Side-chain replacements in a minibinder against a fungal HPt domain

The starting design is a 74-residue helical minibinder that lays its first and third helices against an HPt domain-containing protein from Pezizomycotina. All structures and outcomes here are computed rather than measured, with the effect of each replacement inferred from a predicted complex.

Target: MDDDEEEREFSKSIVFGFFEQAEQTFEEMKEALDKSDLAALASLGHFLKGSSATLGLTKVKDSCERIQHFGQKKDESGTVDEPDAAVCLKRIRETLKEVKEQYQEVEGVLRKFYA

Starting design: SKEELLEILYGMLEYLEEEFEETDDEEVRFYLSLAIKAAERAIDSIEENGNEDGVGSPFYSIYKANKIIRRKAQ

The predicted pose of the binder on its target:
Amino acid sequence: MDDDEEEREFSKSIVFGFFEQAEQTFEEMKEALDKSDLAALASLGHFLKGSSATLGLTKVKDSCERIQHFGQKKDESGTVDEPDAAVCLKRIRETLKEVKEQYQEVEGVLRKFYA
Amino acid sequence: SKEELLEILYGMLEYLEEEFEETDDEEVRFYLSLAIKAAERAIDSIEENGNEDGVGSPFYSIYKANKIIRRKAQ
């Protein structure tokens, strides 16, 4: 009983820490898109990929990996060059919308769970 | 909803099983196996009893596994 409540509080802190970190990262990605900064977007994608993997959030992780690849001027798979920066930026913008939707779904569900 | 929690747990389980197969470190594999078992029990509890209390249980073991990975990468 007490152990379950202590475990719940610890897991809640892990999850909410991720939400705070994700929100900060989304803001930084938006700024990087405004500046057309592909290198920054690759780094931010890699960072959020690692953070989401920490929580086992596979859809978010996979989408962040695609952002990382596009920021490196690669295709979705990361194995083929995409030299057109404008194409890379467009694909990142589209993928970021997907990441936000995936994140918001999980956030809503887990906030209700921990409420 | 229960369906939404199950979707999260199944996605988590898929990721954990992939990581378990790719990792050679026995300490990391230990915590990944604990997380997998916790996720499986949480899924069973929801599907069989409608009991959602265990949904957060895998996060502790995932946190431990990743802490070890981070330590050894440095």

On the binder's first helix, Glu4, Leu5 and Ile8 meet a hydrophobic patch made of target Val106, Val109 and Leu110, while Glu7 forms a salt bridge with target Lys59. Further along, Gly11, Met12 and Tyr15 follow the target from Ala53 to Lys61, across the short loop at Gly56 and Leu57. The binder's third helix runs from Val55, beside target Phe113, through Phe59, Tyr60, Ile62 and Tyr63 to Asn66, covering target Phe10, Ser11, Ile14, Val15, Thr54 and Leu55.

Every replacement is in the binder. Each trial is built on and compared with the baseline, meaning the best design so far.

Trial 1. Ser57Ala + Tyr60Met alters the third helix, where Ser57 grazes target Glu7 and Tyr60 rests against target Phe10. Computed binding is about level, and the baseline stays. Ala57 has no consistent partner, while Met60 reaches target Glu7, Phe10 and Ser11. Elsewhere, binder Phe59 trades target Ser11 for Leu110, and binder Tyr15 loses target Gly56. A flexible methionine can apparently cover Phe10 in place of a ring, although the two replacements could be offsetting each other.

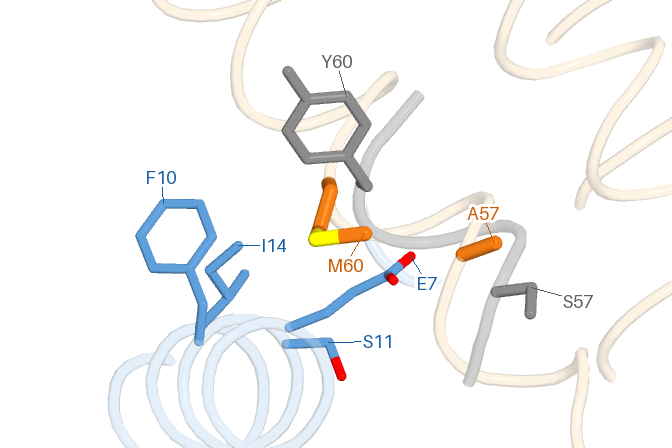
Ser57Ala + Tyr60Met near target Glu7, Phe10, Ser11 and Ile14, with old side chains in gray, new ones in orange and target residues in blue. Here and below, any dashes link polar atoms that lie close in one sampled model; the text follows the consensus of the predictions, so the two can differ.

Trial 2. Tyr63His replaces a third-helix ring that lies across target Phe10 and Ile14. There is no appreciable change in computed binding, so the tyrosine remains. His63 keeps both contacts, which suggests that a smaller, more polar ring covers this surface adequately and that the tyrosine hydroxyl adds little.

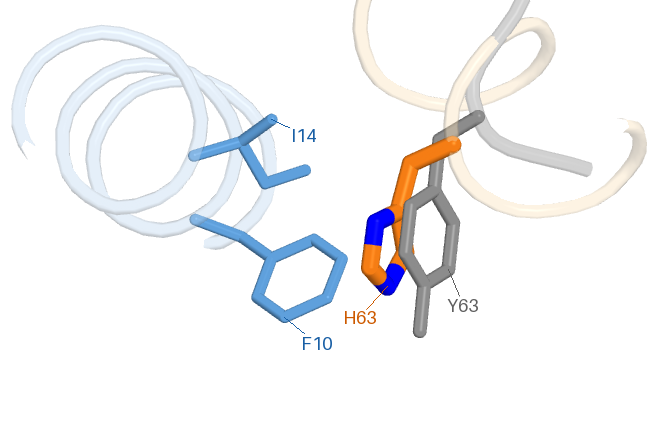
Tyr63His beside target Phe10 and Ile14.

Trial 3. Tyr60Ile changes only the third-helix residue that leans on target Phe10. Computed binding goes down sharply, and the replacement is dropped. The variant cannot be placed on the target with confidence, so there are no new contacts to read. A short, branched side chain may fit poorly in these particular surroundings, but the tolerance of methionine argues against a strict need for a ring.

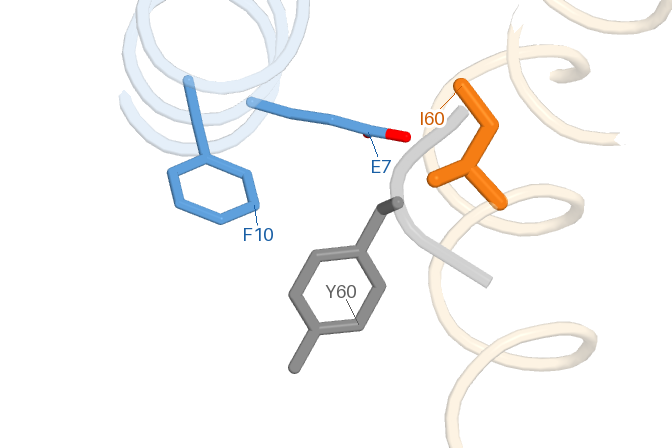
Tyr60Ile, laid onto the earlier design's pose, with target Glu7 and Phe10.

Trial 4. Leu5Phe + Tyr15Ser acts at both ends of the first helix's contact face. Leu5 touches target Val109, and Tyr15 lies against target Ala53, Gly56 and Lys61 while hydrogen bonding to the Ala53 backbone. The pair sends computed binding down and is not kept. With the binder's placement uncertain, the cause is open: serine is probably too short to do the tyrosine's work, but phenylalanine might also crowd Val109.

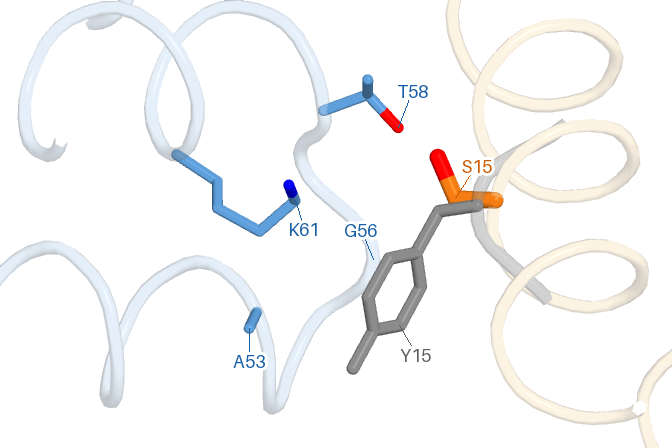
Tyr15Ser, laid onto the earlier design's pose, with target Ala53, Gly56, Thr58 and Lys61.

Trial 5. Leu5Ile + Glu52Asp + Asn66Leu touches three separate places. Leu5 sits on target Val109, the loop residue Glu52 brushes target Phe113, and Asn66 lies against target Thr54 and hydrogen bonds to its backbone. A large drop in computed binding follows, leaving the baseline as it is. No reliable complex emerges. Leucine cannot make the asparagine's hydrogen bond, which is one plausible cost, though the two conservative replacements may contribute as well.

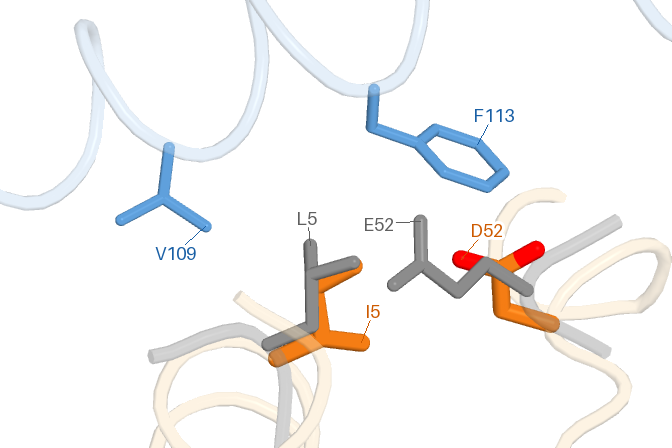
Leu5Ile + Glu52Asp with target Val109 and Phe113.

Trial 6. Tyr15Phe + Phe59His + Asn66Val involves the two side chains that hydrogen bond to the backbone of target Ala53 and Thr54, together with Phe59, which sits among target Ser11, Val15 and Leu55. Computed binding goes down a long way, and all three are discarded. The prediction settles on no trustworthy arrangement. The set removes both hydrogen-bonding groups and puts a polar ring in a largely hydrophobic site, and any of these could be responsible.

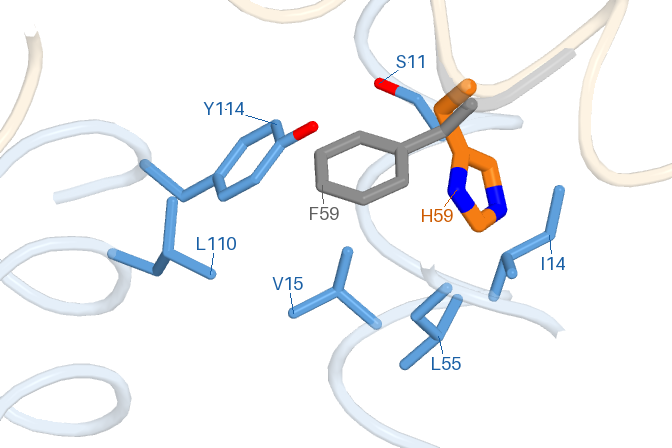
Phe59His, laid onto the earlier design's pose, among target Ser11, Ile14, Val15, Leu55, Leu110 and Tyr114.

Trial 7. In Ile8Val + Met12His + Asp53Met, the outgoing Ile8 contacts target Val106, Val109 and Leu110, and Met12 covers target Gly56. Asp53, in a binder loop, only skims target Arg8 and Phe113. Here computed binding goes down, so the baseline holds. The docking is too uncertain to give contacts. Shortening residue 8 and making residue 12 more polar could both weaken the first helix's hydrophobic face, but neither is separated from the loop replacement.

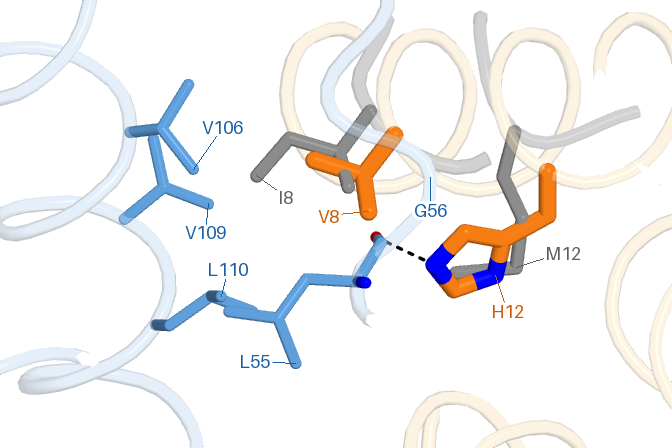
Ile8Val + Met12His with target Leu55, Gly56, Val106, Val109 and Leu110.

Trial 8. Ile62Thr swaps a third-helix side chain that nestles against target Thr54 and Leu55. Computed binding goes down steeply, and the isoleucine stays. The model no longer finds a convincing position for the binder, and this time a single replacement is responsible. Threonine keeps the branched shape but is shorter and carries a hydroxyl, so the likely inference is that this spot needs nonpolar bulk.

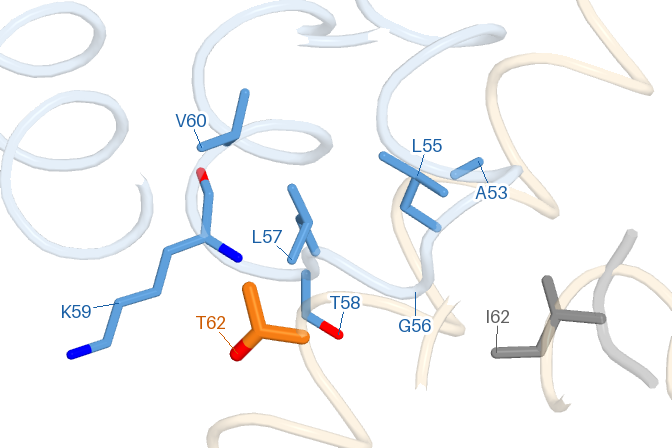
Ile62Thr, laid onto the earlier design's pose, with target Ala53 and Leu55 through Val60.

Trial 9. Glu4Ile + Tyr60Phe replaces the first-helix glutamate next to target Val109 and the third-helix tyrosine next to target Phe10. Computed binding goes up by a wide margin, and this design becomes the baseline. Ile4 contacts target Glu105 as well as Val109, and Phe60 stays on Phe10. The first helix also resettles: Ile8 exchanges target Val109 for Leu57, Met12 gains target Leu55, Tyr15 exchanges target Gly56 for Thr54, and Gly11 loses a backbone hydrogen bond to target Thr58. Removing a negative charge near Glu105 may help, as may a less polar ring beside Phe10, but the credit cannot be divided.

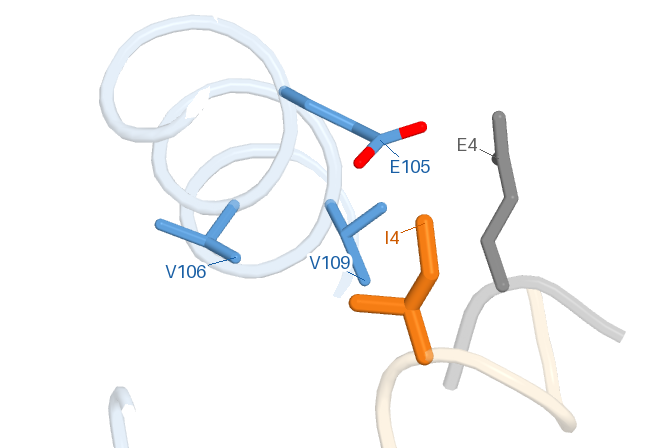
Glu4Ile with target Glu105, Val106 and Val109.

Trial 10. Ile4Leu puts an isomer in place of the new isoleucine, which touches target Glu105 and Val109. The result is that computed binding goes down, and Ile4 is retained. Leu4 keeps both partners and adds target Val106, which binder Ile8 now reaches too, so the contacts do not explain the loss. Since the two side chains are similarly hydrophobic, shape may matter, perhaps through isoleucine's branch close to the backbone.

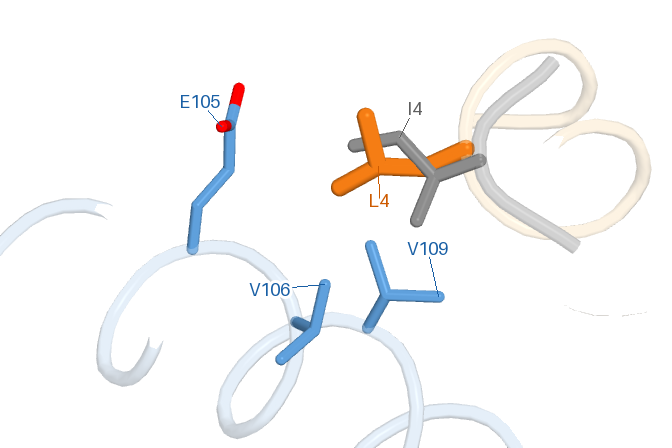
Ile4Leu with target Glu105, Val106 and Val109.

Trial 11. Ser57Asn enlarges a third-helix residue that makes only glancing contact with target Glu7. Computed binding goes down heavily, so the serine is kept. Asn57 finds no lasting partner, and the contacts gained elsewhere, binder Ile8 with target Val106 and binder Tyr63 with target Ile14, do not account for the fall. Alanine was tolerated here in trial 1, alongside another replacement, so the position may favor a small side chain. Asparagine's modest helix propensity could also play a part.

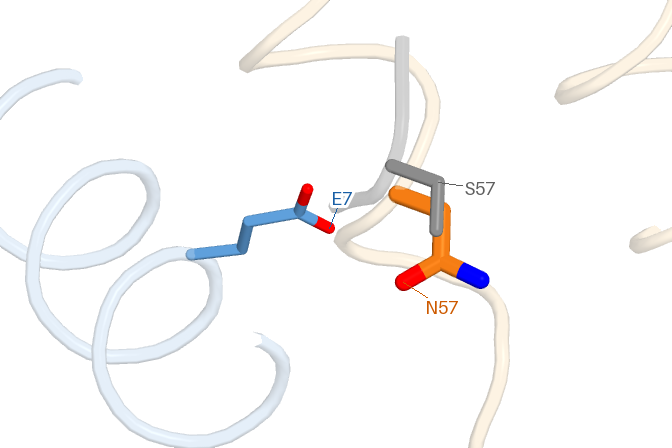
Ser57Asn near target Glu7.

Trial 12. Ile8Tyr + Met12Trp places two large rings on the first helix, where Ile8 meets target Leu57 and Leu110, and Met12 meets target Leu55 and Gly56. Computed binding goes down markedly, and the pair is set aside. No dependable binding geometry is predicted. These positions lie close against the target's loop, and one or both rings are probably too bulky to let the helix seat.

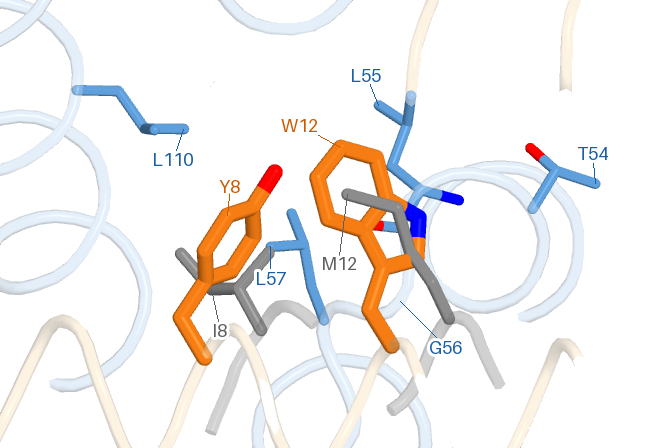
Ile8Tyr + Met12Trp with target Thr54, Leu55, Gly56, Leu57 and Leu110.

Trial 13. Pro58Ala replaces a third-helix proline that has no persistent contact with the target. Computed binding goes up, and Ala58 joins the baseline. The alanine has no regular target partner either, but its neighbors shift: binder Glu52 gains target Phe113, Phe59 trades target Ser11 for Leu110, and Phe60 adds target Glu7. On the first helix, Met12 loses target Leu55 and Gly56. The benefit is probably indirect, since alanine restores a backbone NH and may let the third helix present its side chains better.

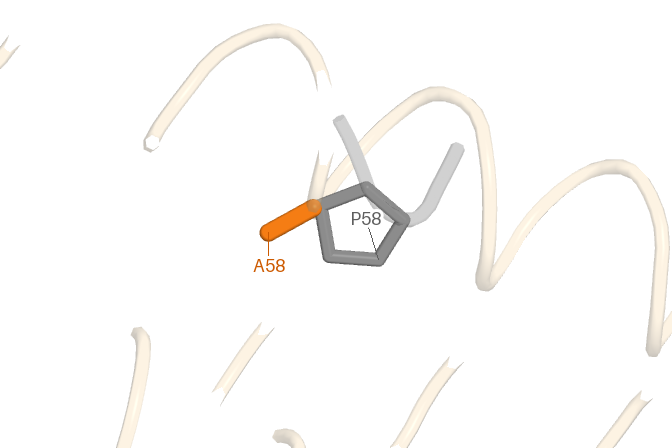
Pro58Ala, with no target residue close enough to be drawn.

Trial 14. Phe59Ile exchanges the third-helix ring that now touches target Val15, Leu55 and Leu110 for a branched aliphatic group. Computed binding holds about steady, and the baseline keeps Phe59. Ile59 contacts target Ser11, Ile14 and Val15, while binder Met12 returns to target Leu55 and Gly56. The site seems to accept either hydrophobic shape, with the methionine perhaps covering some of what the ring leaves.

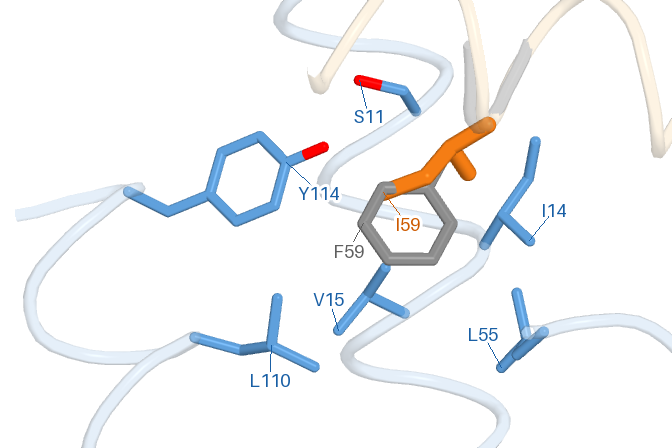
Phe59Ile among target Ser11, Ile14, Val15, Leu55, Leu110 and Tyr114.

Trial 15. Glu14Gln removes a charge from a first-helix residue that just reaches target Thr58. This leaves computed binding essentially unchanged, and it is not carried forward. Gln14 lightly touches target Thr58 and Lys61, as befits a position on the rim, where the charge appears to matter little.

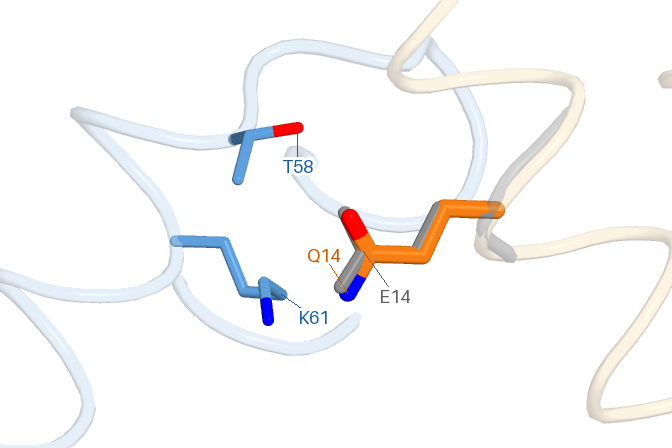
Glu14Gln near target Thr58 and Lys61.

Trial 16. Gly56Pro + Phe59Ile + Phe60Ile reworks the early turns of the third helix. Gly56 sits at the fringe of target Ser11, Phe113 and Tyr114, Phe59 contacts target Val15, Leu55 and Leu110, and Phe60 contacts target Glu7 and Phe10. With these three, computed binding goes up, and all enter the baseline. Pro56 lies against target Arg8 and Phe113, Ile59 against target Ser11, Ile14 and Val15, and Ile60 against target Glu7, Phe10 and Ser11. Binder Met12 regains target Leu55.

Proline suits a helix's first turn and offers nonpolar surface that glycine lacks, but it is not tested alone. Phe59Ile was neutral by itself, so the gain presumably involves one or both of the others. Isoleucine at position 60 was very costly in trial 3, which suggests that its fit depends on the surrounding residues, several of which have since changed.

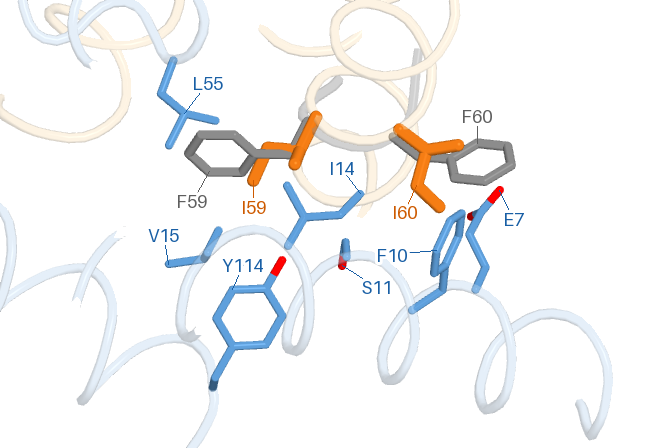
Phe59Ile + Phe60Ile with target Glu7, Phe10, Ser11, Ile14, Val15, Leu55 and Tyr114.

Trial 17. Ile4Thr + Lys64Arg changes Ile4, which in this baseline touches target Glu105, Val106 and Val109, and Lys64, a third-helix residue with no regular target partner. Computed binding barely moves, and the baseline stands. Thr4 keeps only Val109, while Arg64 grazes target Phe10. Threonine shares isoleucine's branching, which fits the idea that shape counts at position 4, though the arginine could be masking a loss.

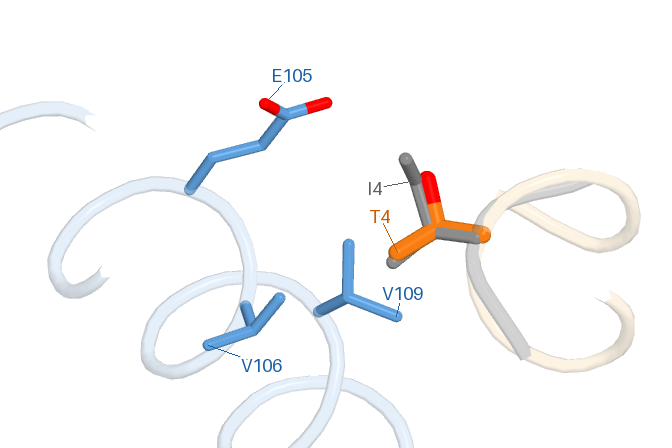
Ile4Thr with target Glu105, Val106 and Val109.

The best design is the one from trial 16, carrying Glu4Ile + Gly56Pro + Pro58Ala + Phe59Ile + Tyr60Ile relative to the start. Its computed binding is far above that of the starting design, and its interface is predicted with confidence.

Final design: SKEILLEILYGMLEYLEEEFEETDDEEVRFYLSLAIKAAERAIDSIEENGNEDGVPSAIISIYKANKIIRRKAQ

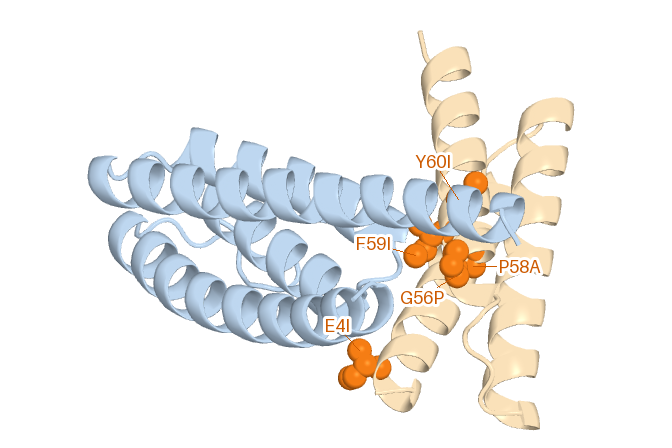
The whole final complex, with the target in pale blue, the binder in pale orange and the side chains that differ from the start as orange spheres.

The predictions favor a mostly hydrophobic face of moderately sized side chains spread over two helices. On the first, binder Ile4, Leu5 and Ile8 cover the patch around target Val106, Val109 and Leu110, while Met12 and Tyr15 follow target Ala53 through Gly56. Position 4 does better with isoleucine than with leucine, and may tolerate threonine. Variants that altered positions 8 and 12 together fared worse, whether with valine and histidine or with large rings. Every set that replaced Tyr15 or Asn66 also lost ground, so both are prudent to keep, though neither was tested alone and the final model shows them in contact without their original hydrogen bonds.

On the third helix, the predictions favor binder Val55 and Pro56 against target Phe113, a small residue at 57, where serine finally hydrogen bonds to target Glu7, and alanine over proline at 58. Position 59 takes phenylalanine or isoleucine beside target Val15. Position 60 suits a hydrophobic group on target Phe10, with isoleucine succeeding only in the remodelled helix. Position 62 favors nonpolar bulk against target Thr54, and position 63 accepts tyrosine or histidine over target Phe10 and Ile14. The clearest single choices to avoid are threonine at 62, asparagine at 57, leucine at 4, and isoleucine at 60 in the otherwise unchanged starting design.